# Sequence edits in a minibinder designed against glutathione peroxidase

The target was glutathione peroxidase from Acetobacteraceae.

Target sequence: MTTAYDFTLPGLEAGTINLNDYRGRPLLIVNTASKCGFTPQYEGLQAIWCQFKKAGLVVIGVPSNDFGKQEPGTASEIADFCHRNYGVSFPMAARGSVKGANAIPLFQWLNKECGFLGCPRWNFYKYLINRSGQPAAWFSSLTPPTSPRVRDAIERTLLNG

Starting binder, the first template: QEVSEDDLQKLKDEFSENKGYVIEVAESSGDREVIREFVEFIRDIFAAAHEKGDESFFDYFRQ

The two are predicted to dock like this:
């Protein structure tokens, strides 16, 4: 059975993000962009990361240019933007496609697992992975990461798996 | 591809809960046309469910 932990992502600036290193921990995987009206959600994602990382949550950002061409920059420009403007300290992957046949393997898997409406349709979709590595919930761009809906789901995965 | 009724309801609930937030984002960012495209997709989902969306909200983003 494929789990989220079976995937690797190239790191935004260097190296590899091997999700197997996070086995047993819930993940919040988010497709991001630097030039989107929802880009201030980085602030909420950083807050969620800081709030839950010691309890086990890992937040992971995947920059994508798929929606409105809102992530055109180089890896260093994306990294500088996230760090300088929002203090992002959670793992960030290299920019990749998140929709369609050319989606990176992680998102091909998520798109299959989360169904038609759970496929990303805009920047800042959020995918909550439980401690068994299976999708537990998804949230569209409309739901801020600090909303009770997201926090309650994270707390449930930390308690129950 | 099949549309899950539970997912459709969840997305409608997210939209209903966060309409004000989306307006605030559009006003503060100036990215109203890109958000309009996303909102029009959601409106089409309501239409497929034979439900009337919030027309004042959608009209705000049509300009």

All structures and binding outcomes were predicted by computation, and none was measured.

(1) E14->W, in binder helix 1, gave a large predicted loss. E14 had hydrogen-bonded to target S140, including its backbone, and to T143. Tryptophan is bulky and cannot accept those bonds as a carboxylate does, which may explain why the candidate had no reliable bound position.

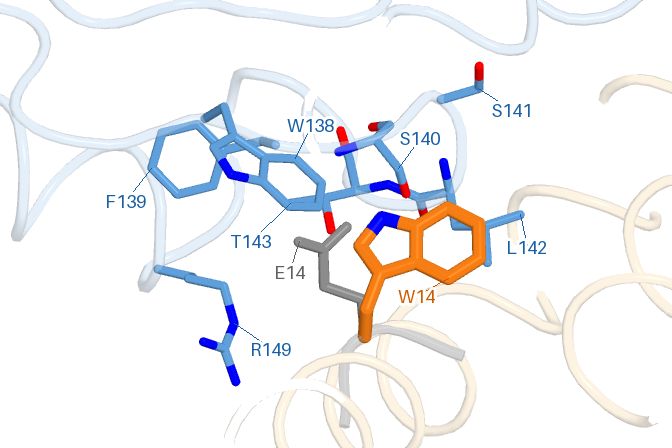
E14->W overlaid on the template's pose, with the old side chain gray, the new one orange and target residues, including S140 and T143, blue. Only one of the repeated predictions is pictured each time, with dashes for its possible hydrogen bonds; the discussion ignores those that don't recur across predictions.

(2) N18->H, also in helix 1, ranked lower than the template. Asparagine had rested against target L142 and hydrogen-bonded to its backbone. Histidine touched L142, T143 and P144 but lost the bond, suggesting that broader packing could not replace a well-placed amide.

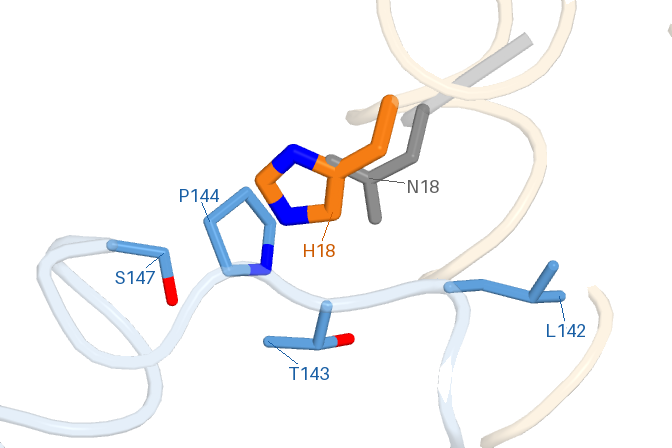
N18->H beside target L142, T143 and P144.

(3) Q1->R + L11->M was expected to be a weaker binder. The terminal residue left target F116, while methionine kept leucine's contacts with target L117 and W138. Binder L8 and F15 lost their packing, although D13 and D44 gained contacts. Neither edit was tested alone.

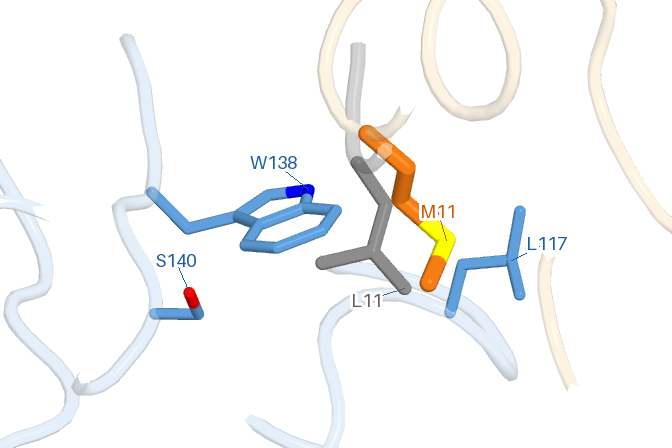
L11->M near target L117 and W138.

(4) F15->I produced a predicted loss. The helix 1 phenylalanine had lain against target L142, and the candidate could not be placed with confidence. A shorter, branched side chain may cover that leucine less well, despite being hydrophobic.

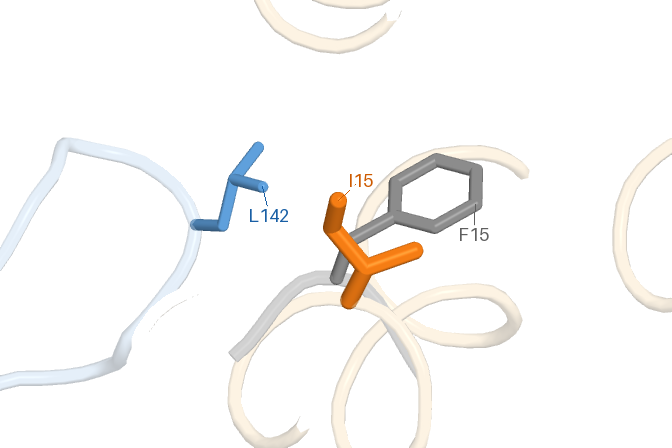
F15->I next to target L142.

(5) N18->I + F38->V ranked far lower. Isoleucine removed the amide that had bonded to the target L142 backbone, and valine removed the helix 2 ring that had met target W122 and L142. Either could have contributed, and the binding mode was uncertain.

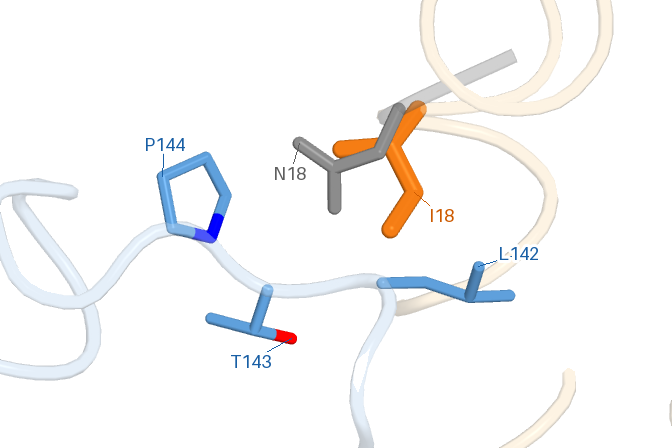
N18->I with target L142, T143 and P144.

(6) A large predicted loss followed E14->R + E17->L. These helix 1 glutamates had supplied hydrogen bonds to target S140 and T143 and a salt bridge to target R149, respectively. No dependable complex emerged, plausibly because both acids were gone and a positive charge had been added near R149.

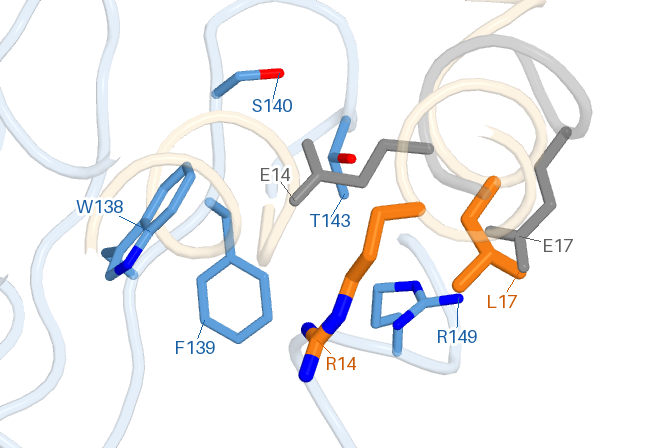
E14->R + E17->L overlaid on the template's pose, near target S140, T143 and R149.

(7) With K10->E, the candidate was expected to be a much weaker binder. K10, in helix 1, had lain along target W138 and hydrogen-bonded to its backbone. Glutamate is shorter, oppositely charged and unable to donate that bond, but the modelled complex was too uncertain to separate these effects.

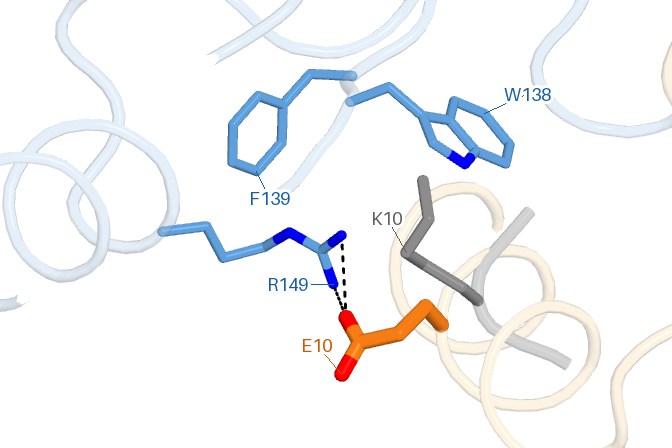
K10->E beside target W138, F139 and R149.

(8) Q1->W + K10->P ranked far below the template. Q1 had touched target F116, and K10 had engaged target W138. Proline lacks lysine's amine and tends to disrupt helices, although the tryptophan could also have contributed. No clear binding mode was found.

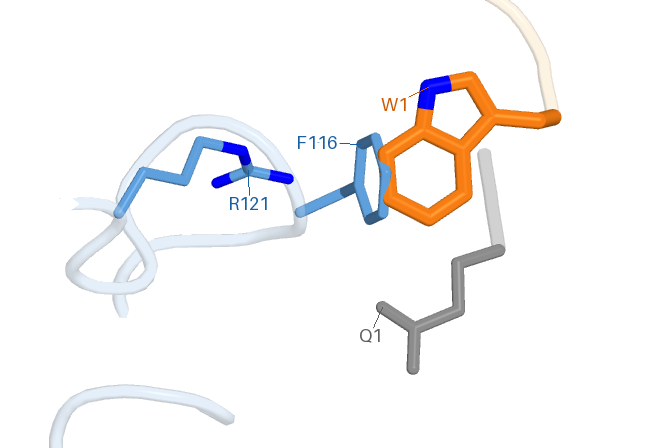
Q1->W overlaid on the template's pose, near target F116 and R121.

(9) K10->T + N18->F brought a large predicted loss. Both original side chains had bonded to target backbone, at W138 and L142, respectively. Threonine probably lacked the reach, and phenylalanine has no polar group to offer. The candidate's placement was unresolved.

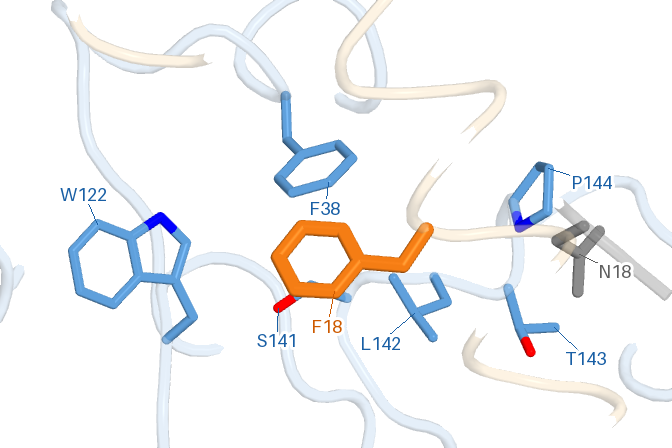
N18->F overlaid on the template's pose, near target L142, T143 and P144.

(10) E14->F + F38->Y was expected to bind much more weakly. The first edit removed the carboxylate serving target S140 and T143, and the second added a hydroxyl to the ring that had met target W122 and L142. No reliable pose resulted, as in candidate 1, so an aromatic residue at position 14 may have been enough to cause the loss.

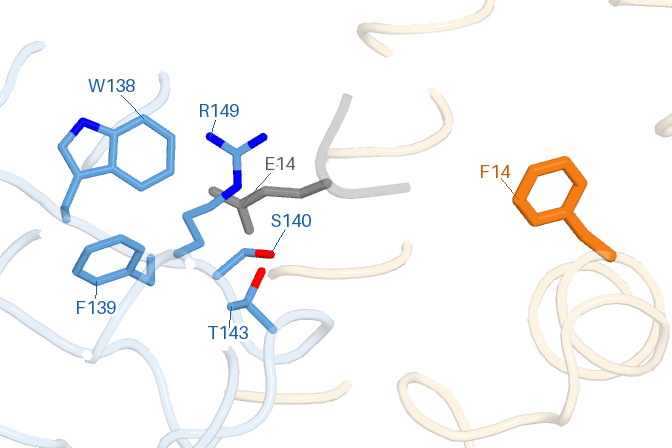
E14->F overlaid on the template's pose, near target S140 and T143.

(11) The candidate carrying Y21->F + F38->A ranked far lower. It lacked the helix 1 hydroxyl that had bonded to target Q41 and the helix 2 ring that had covered target W122 and L142. Alanine probably left a gap, but without a trustworthy complex the new contacts were unknown.

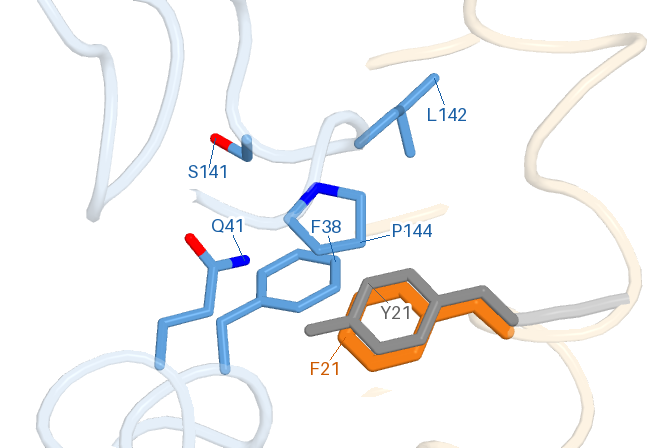
Y21->F among target F38, Q41, L142 and P144.

(12) For N18->L + D31->G, the predicted loss was large. Leucine resembles asparagine in size but cannot supply its bond to target L142. Glycine removed the loop side chain that had bonded to target Q70 and the G37 backbone. Losing both polar anchors may explain why no convincing pose was found.

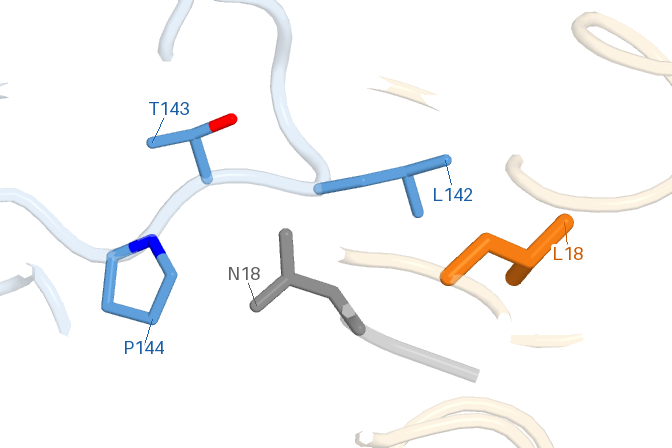
N18->L beside target L142, T143 and P144.

(13) L8->A, in helix 1, gave a predicted gain and became the template. Leucine had packed against target L117, which alanine only grazed, and binder Y21 lost contact with target L142. These reduced contacts did not explain the gain, although alanine's preference for helices may have helped.

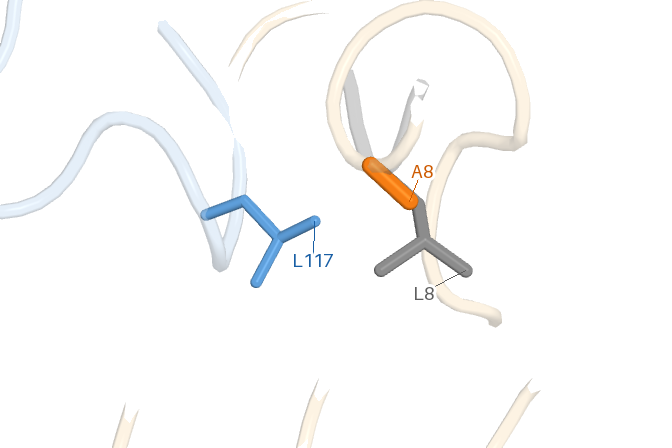
L8->A next to target L117.

(14) F46->L, in helix 2, ranked lower than the new template. Neither side chain consistently touched the target, and the loss came despite a new salt bridge from binder D13 to target R149. The cause may have lain in the binder's internal packing.

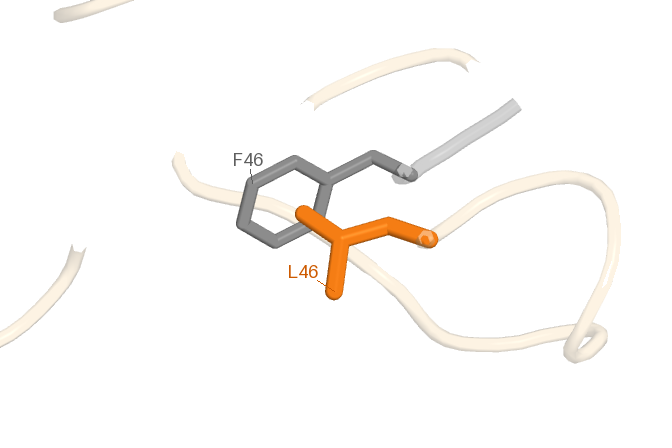
F46->L, with no target residue close enough to draw.

(15) D13->L + Y21->F was expected to be a far weaker binder. Position 13 lost its marginal contact with target R149. Position 21 still met target F38 but lost P144 and the hydrogen bond to Q41. New contacts from binder E37 and A48 to target G68 and L117 suggested a shifted pose. The missing hydroxyl was a plausible cause, though it was never tested alone.

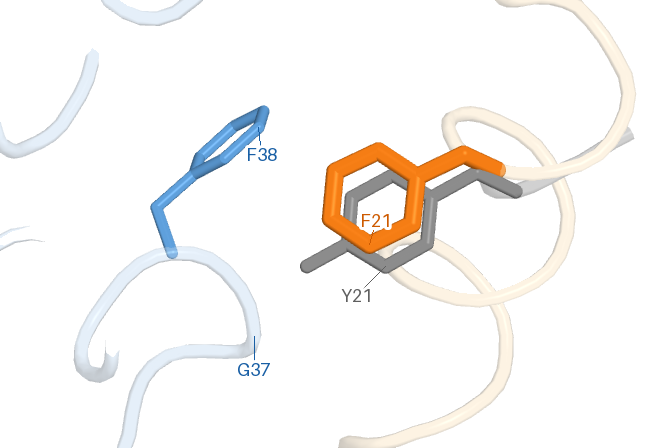
Y21->F near target G37 and F38, with the template overlaid on the new pose.

(16) V34->G + K52->P yielded a large predicted gain, and both edits entered the template. In helix 2, valine had packed against target W122, which glycine scarcely reached, while binder S29 and D31 gained packing against target G37. Loop position 52 had no stable target contact before or after. Removing valine may have let the S29 and D31 loop settle closer, or proline may have stiffened its own loop.

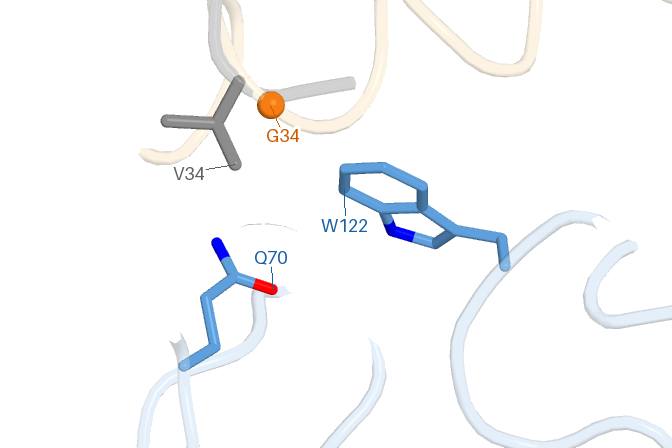
V34->G near target Q70 and W122.

(17) I45->F + H50->N ranked higher and was carried forward. Position 45, in helix 2, kept its contact with target L117, and loop position 50 remained off the interface. Binder D7 gained a hydrogen bond to target W138 and Y21 regained target L142, whereas binder L11 lost L117 and W138 and F41 lost L117. The larger ring may have reorganized this patch, but its effect was not isolated.

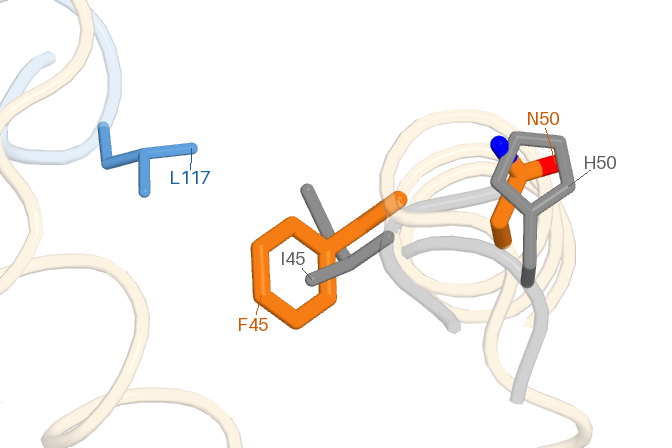
I45->F + H50->N, shown with target L117.

(18) F41->M + D44->S, both in helix 2, led to a predicted loss. Methionine retained target R121 and added W122, while position 44 had no lasting contact in either form. Binder I35 and F45 gained packing, but D7 lost its bond to target W138. That bond, or a flat ring against R121, may have mattered more than the added contacts.

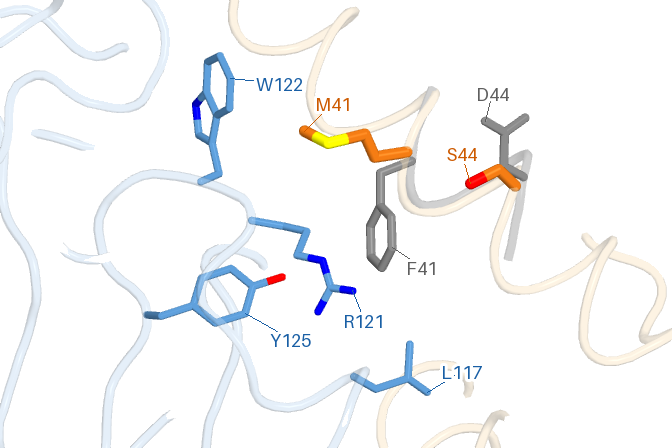
F41->M + D44->S near target L117, R121 and W122.

Candidate 17 was the best design overall and ranked far higher than the start. It carried L8->A + V34->G + I45->F + H50->N + K52->P.

Final sequence: QEVSEDDAQKLKDEFSENKGYVIEVAESSGDREGIREFVEFIRDFFAAANEPGDESFFDYFRQ

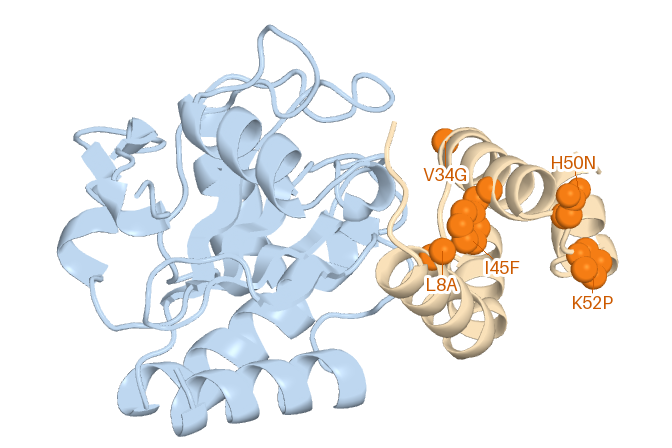
The final complex, with the target pale blue, the binder pale orange and side chains that differ from the start as orange spheres.

For this target, the predictions favor precise polar contacts along binder helix 1: lysine at 10 for the target W138 backbone, glutamate at 14 for S140 and T143, and asparagine at 18 for the L142 backbone. Single edits support each of these, as well as phenylalanine at 15. Paired edits suggest, less directly, an acid at 17 for target R149, tyrosine at 21 for target F38 and Q41, and aspartate at 31 for target G37 and Q70.

On helix 2, the favored design presents phenylalanines at 38, facing target W122 and L142, at 41, facing R121, and at 45, facing L117. It also has small residues at 8 and 34, asparagine at 50 and proline at 52. Of these choices, only alanine at 8 was tested alone. The predictions argue against exchanging the polar anchors for hydrophobic bulk, reversing their charges or shrinking the binder's phenylalanines, even F46 outside the interface.